Mutating a nanobody against nucleoside 2-deoxyribosyltransferase

The target is nucleoside 2-deoxyribosyltransferase: MMKFYIAGPVSGQPNHNAEAFKSVADQITDSGNAALYTSLLPKGMSEPEYMKFAHAMLEVCDVVVLLPRWSMSEGATAEFHWAVKLGKKIVRQEHLPLIFRHWHKRDILLQEATQEVLGMVSGSRLNRQTSSVSHTNV

The starting nanobody, numbered sequentially: DVQLVESGGGLVQPGGSLRLSCAASESIFSKGAMAWYRQGPGEQRELVAVIFSEGSTDYADSVKGRFTISRDNAKNMVYLLMSNLRPEDTAVYYCNRLFYDPWGQGTQVTVSS

Co-folded model of the target and the binder:
């Protein structure tokens, strides 16, 4: 059993994006693994208190799962960078079905999926630097 | 700068065979597992076959025993040999490195009498 932390946009989403989190959490639990995400927590806490719980979930998880548009969320982006610093495996949610179907290859698949996420982020920043030499970014 | 070019599709009768080819840049081909996917009308893209960097393979249940994935490291090519084709195999077929975002145009396979 592995622990998967789900990171994605909450603020500014219909119903705090609960349907998206639940859909991914169900895939994880159906595969025999544990799903961790902050909307499991009681409502009414302060932002610093939620951050303490999120940090603990990130530290104990084996894998971080990125929801669509995670890079447009300040919270999910912070969690991504923290996960990188902690050396976690990081995957996009759309790749979970393939990973679970070939679970006997999970070490290779998680490593390859993580490298693709890291390359995508670095390539995006590098491409934006190249594009900022053009006038298209204004 | 990554390019993927699929070819070899066409119209074939049920029970027939086709061999699909995929040319990939050296950077795609040398870095990881390669796969064939397909997308039928109104369906999501699904994995059909995968070949890992160490040479092991796996297949969707619907194609096991009928399809064979292979790679030619010297030519940076991936192949899908499809045998005993059925109408439900009709789809656009794509190759890619696992988990990689950019997709080629794909190659259409149509199985019809």
């Amino acid at each position: 059993m592995m622990k998967f932390y789900i990171a994605g946009p909450v603020s500014g989403q219909p119903n705090h994006n609960a349907e998206a989190f639940k859909s991914v959490a169900d895939q994880i639990t159906d595969s025999g693994n544990a799903a961790l995400y902050t909307s499991l927590l009681p409502k009414g806490m302060s932002e610093p208190e939620y951050m303490k719980f999120a940090h603990a979930m990130l530290e104990v998880c084996d894998v971080v799962v990125l929801l669509p548009r995670w890079s447009m969320s300040e919270g999910a982006t912070a969690e991504f960078h923290w996960a990188v610093k902690l050396g976690k495996k990081i995957v996009r949610q759309e790749h979970l079905p393939l990973i679970f179907r070939h679970w006997h290859k999970r070490d290779i698949l998680l490593q390859e999926a993580t490298q693709e996420v890291l390359g995508m982020v670095s390539g995006s920043r590098l491409n934006r630097q190249t594009s900022s030499v053009s006038h298209t970014n204004v | 700068d990554v390019q993927l070019v699929e070819s070899g599709g066409g119209l074939v009768q049920p029970g027939g065979s086709l061999r699909l080819s995929c040319a990939a840049s050296e950077s795609i081909f040398s870095k990881g597992a390669m796969a064939w996917y397909r997308q039928g009308p109104g369906e999501q893209r699904e994995l059909v076959a995968v070949i890992f960097s160490e040479g092991s393979t796996d297949y969707a249940d619907s194609v096991k025993g009928r399809f064979t994935i292979s790679r030619d490291n010297a030519k940076n090519m991936v192949y899908l040999l499809m045998s005993n084709l059925r109408p439900e195999d009709t789809a656009v077929y794509y190759c890619n490195r696992l988990f990689y975002d950019p997709w080629g145009q794909g190659t259409q396979v149509t199985v019809s009498s």

Nothing here is measured; every structure and outcome is a prediction.

Computationally, the binder carrying F99A binds less favorably than the starting design. F99, in CDR3, nestles among target H95, L98, I99, L109, E112, A113 and E116, and makes a backbone hydrogen bond to target R92. Alanine probably cannot fill that space, and the mutant has no reliable pose.

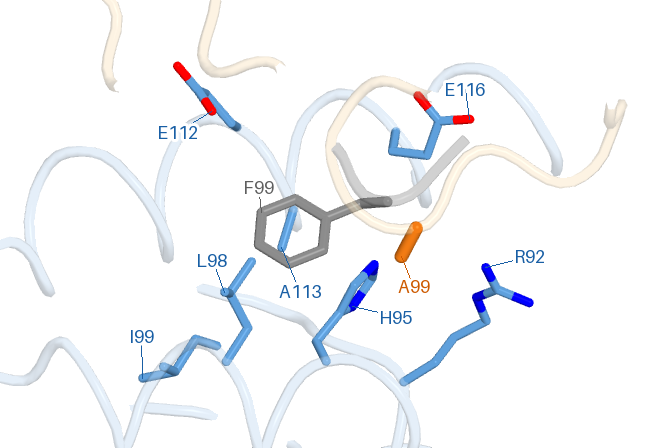
F99A near target R92, H95, L98, I99 and E116, with the old side chain gray, the new one orange and target residues blue. Throughout, dashed lines are the polar contacts of just the one model drawn; the text follows the consensus of the predictions, so the two can differ.

Adding F52P, D58Y and L98F to the starting binder should make binding much weaker. In CDR2, F52 originally rests against target K105 and L109 while D58 hydrogen-bonds to target H102. Binder L98, in CDR3, meets the target's own L98. The mutant cannot be placed confidently, and no single mutation can be blamed.

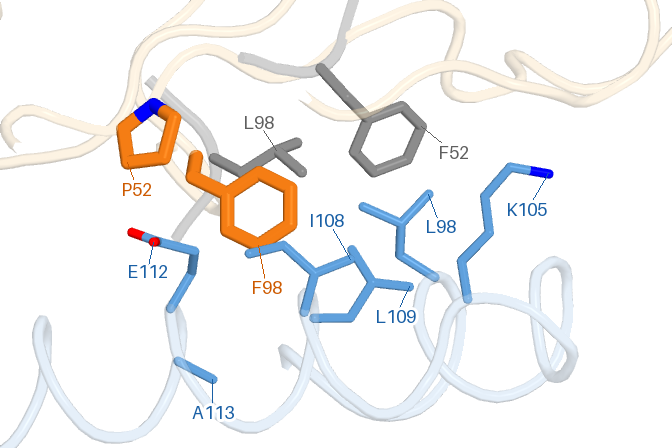
Binder L98F and F52P near target L98, K105 and L109.

Think of G32H, E54D and T57I together as a predicted upgrade to binding. In CDR2, the shorter D54 keeps the salt bridge to target K105 and adds contact with target I108. CDR1 position 32 only grazes target E112 before and after, and CDR2 position 57 has no lasting contact either way. The credit cannot be divided here, and all three carry forward as the current lead.

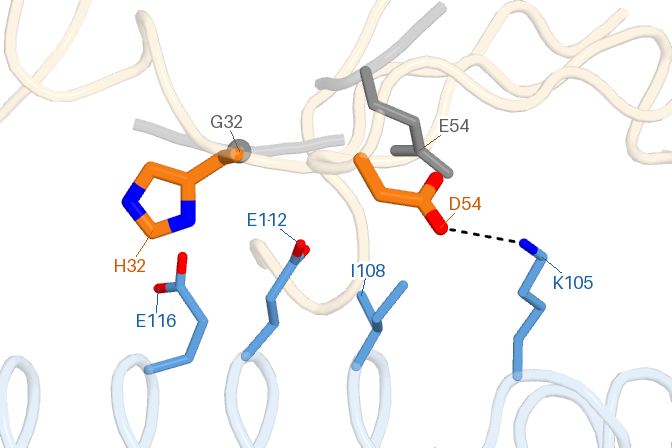
E54D and G32H near target K105, I108, E112 and E116.

Under M34Q, predicted affinity for the target goes up. Neither methionine nor glutamine at this CDR1 position keeps in touch with the target, so the contacts do not explain the gain. Q34 joins the current lead.

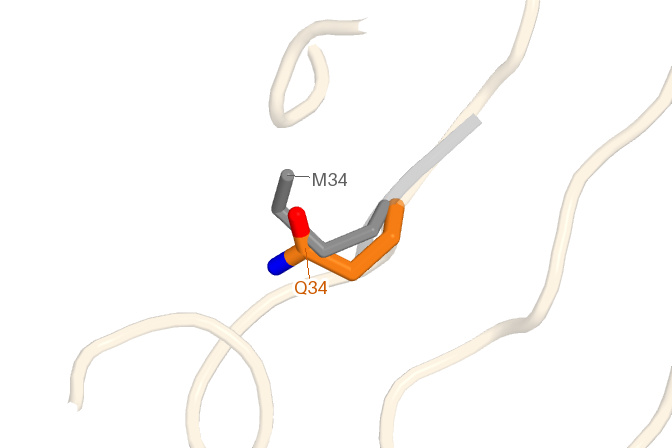
M34Q, with no target residue close enough to draw.

Relative to the current lead, V50L, F52N and Y100V greatly weaken the modelled association. Binder V50 (CDR2) and Y100 (CDR3) only brush target H102 and E116, respectively, whereas F52 lies against target H102, K105 and L109. Losing the F52 ring is a plausible cause, but three mutations and no dependable pose leave that unproven.

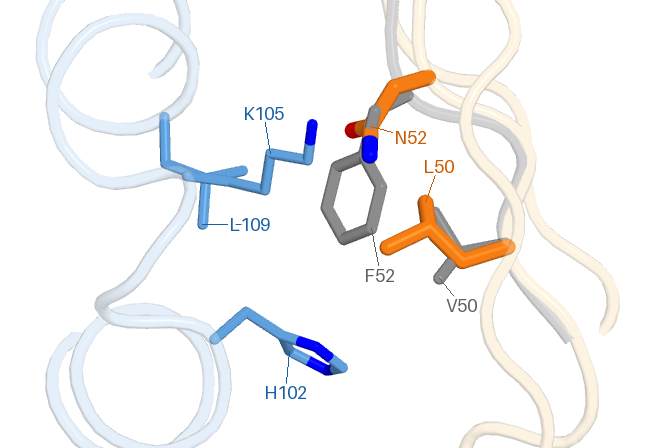
F52N and V50L laid onto the earlier design's pose, near target H102, K105 and L109.

Computationally, the S53K mutant binds less favorably than the current lead. S53, in CDR2, hydrogen-bonds to target E112, while lysine merely skims target I108 and E112. Despite the opposite charges, no salt bridge forms, perhaps because lysine is too long for this spot.

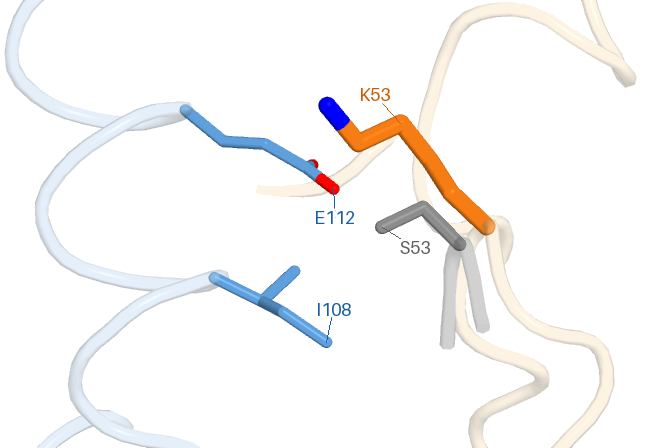
S53K near target I108 and E112.

Adding F99V to the current lead should make binding much weaker. Of the phenylalanine's partners, valine keeps only target H95 and L98, and the backbone hydrogen bond to target R92 goes too. A short, branched side chain apparently cannot span this patch, and a new contact between framework L47 and target R101 does not compensate.

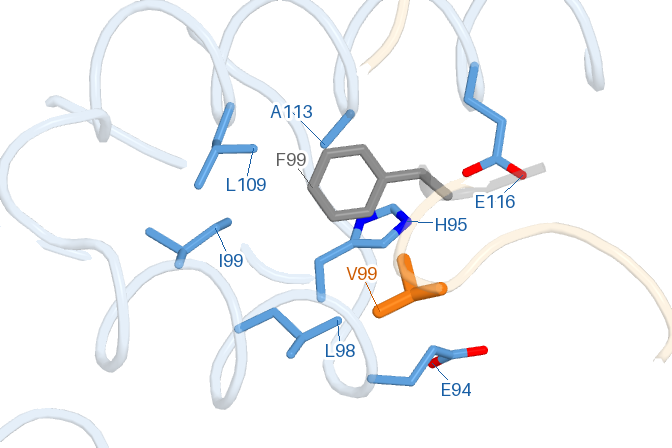
F99V near target H95, L98, I99, L109 and A113.

Think of H32Y, D58H and R97K as a large predicted downgrade. Binder position 32 stays peripheral, and H58 hydrogen-bonds to target R101 instead of H102. In CDR3, K97 keeps the positive charge but loses arginine's salt bridge to target E116. The binder also shifts and its F52 leaves target K105, so several losses may contribute.

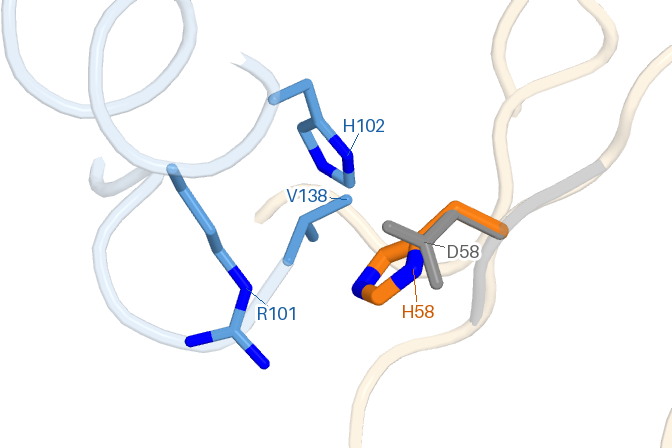
D58H near target R101, H102 and V138, with the old binder laid onto the new pose.

Under A33L, R97T and D101L, expected affinity goes down. In the current lead, A33 (CDR1) makes a backbone hydrogen bond to target E112, while R97 and D101 (CDR3) form salt bridges with target E116 and R92. None of the replacements holds a contact, the pose moves, and binder F99 loses its bond to R92. These charged target residues seem to need polar partners.

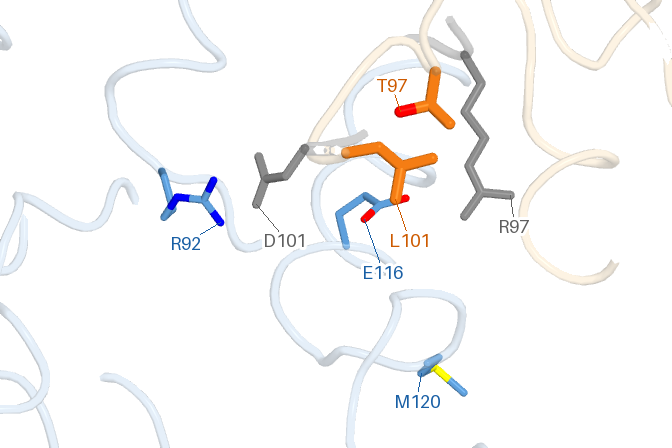
D101L and R97T near target R92, E116 and M120.

Relative to the current lead, L98K greatly weakens the predicted association. The binder's leucine sits against target L98, and with lysine no convincing pose emerges. Putting a charge against a hydrophobic side chain probably costs hydration with little in return.

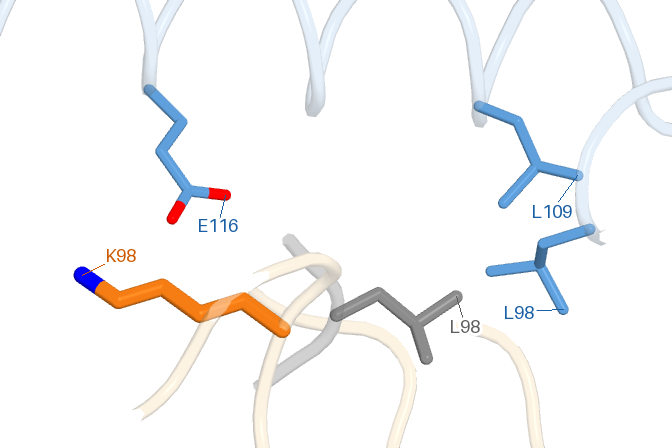
Binder L98K near target L98, L109 and E116.

Computationally, the binder carrying S56V, R97K and Y100H binds far less favorably than the current lead. V56, in CDR2, touches target K105 without serine's hydrogen bond, and K97 loses the salt bridge to target E116, which H100 now leans against. The binder repositions, bringing its L47 onto target L98 but separating its S53 and D54 from target E112 and I108. R97K is again a suspect, though not tested alone.

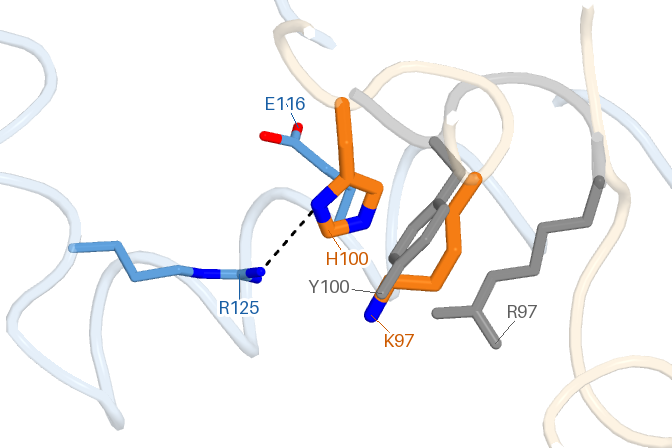
Y100H and R97K near target E116 and R125.

Adding A33S to the binder should make binding tighter. Serine keeps the backbone hydrogen bond to target E112 and adds one through its hydroxyl. A small donor beside a carboxylate is the likely explanation, since it offers a bond with little extra bulk. S33 joins the current lead.

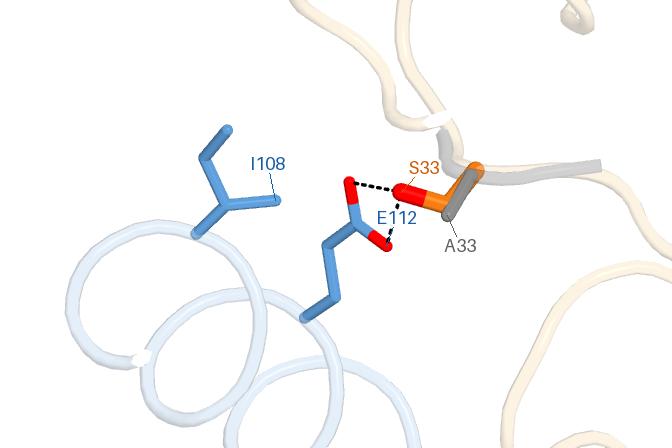
A33S near target I108 and E112.

Think of H32G as roughly neutral for predicted binding. Histidine only skirts target E112 and E116, and glycine still brushes E112. This reversion hints that the earlier triple mutant owes its gain to E54D, T57I or both, although the background has since changed. The current lead keeps H32.

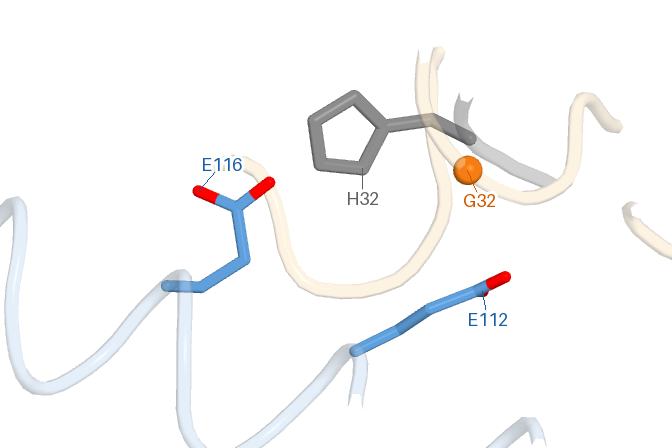
H32G near target E112 and E116.

Under F99L, modelled affinity goes down. Leucine retains target H95, L98, L109, E112 and A113 and gains a backbone hydrogen bond to H95, but no longer reaches target I99 or E116. Hydrophobicity alone seems insufficient without the ring's reach and flat shape.

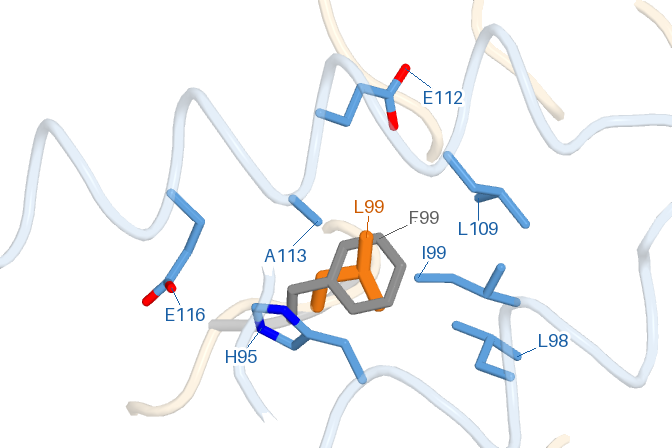
F99L near target H95, L98, I99, L109 and E116.

Relative to the current lead, D54F weakens the computed association. The ring lies against target K105, I108 and L109, but K105 loses its salt bridge and its contacts with binder F52 and S56. Elsewhere, F52 gains target L98, and target R101 pairs with binder D58 while approaching the like-charged binder K64. The network around K105 appears worth more than the added packing.

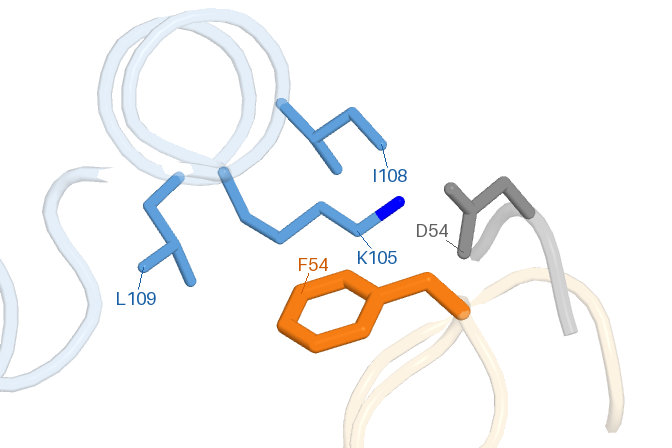
D54F near target K105, I108 and L109.

Computationally, the L98E mutant binds less favorably than the current lead. Glutamate still touches target L98, and framework L47 picks up target R101 and H102. With both charges faring worse than leucine, this position probably prefers a nonpolar side chain.

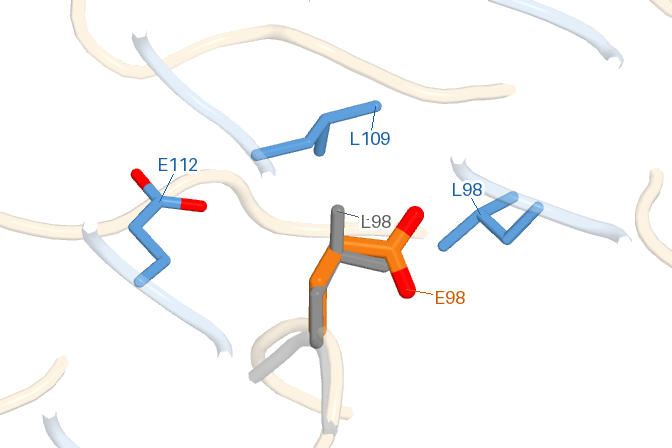
Binder L98E near target L98, L109 and E112.

The best design overall carries G32H, A33S, M34Q, E54D and T57I, and is predicted to bind far better than the start, with a confidently modelled interface: DVQLVESGGGLVQPGGSLRLSCAASESIFSKHSQAWYRQGPGEQRELVAVIFSDGSIDYADSVKGRFTISRDNAKNMVYLLMSNLRPEDTAVYYCNRLFYDPWGQGTQVTVSS

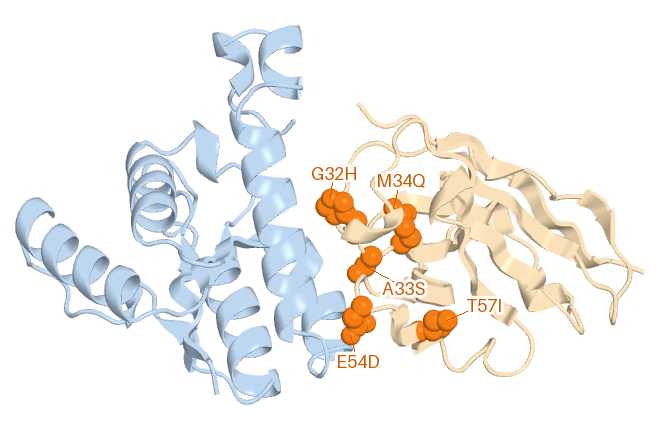
The whole final complex, with the target pale blue, the binder pale orange and side chains that differ from the start as orange spheres.

For this target, the predictions favor a hydrophobic CDR3 center, with binder L98 against target L98 and F99 spread across helical residues including target H95, I99, L109 and A113. Alanine, valine and leucine all fall short of F99, valine most, so shape probably matters as well as size. Binder F52 supplies another ring against target H102, K105 and L109, while R97 and D101 pair with target E116 and R92, though the evidence for these three comes from combined mutations.

Around that center, the predictions favor small polar side chains: binder S33 and S53 for target E112, and binder D54 and S56 for target K105. They also favor Q34, for reasons the contacts leave open. In the binder, they argue against a charge at 98, a smaller aliphatic residue at 99, lysine at 53, and trading the salt bridge at 54 for aromatic bulk.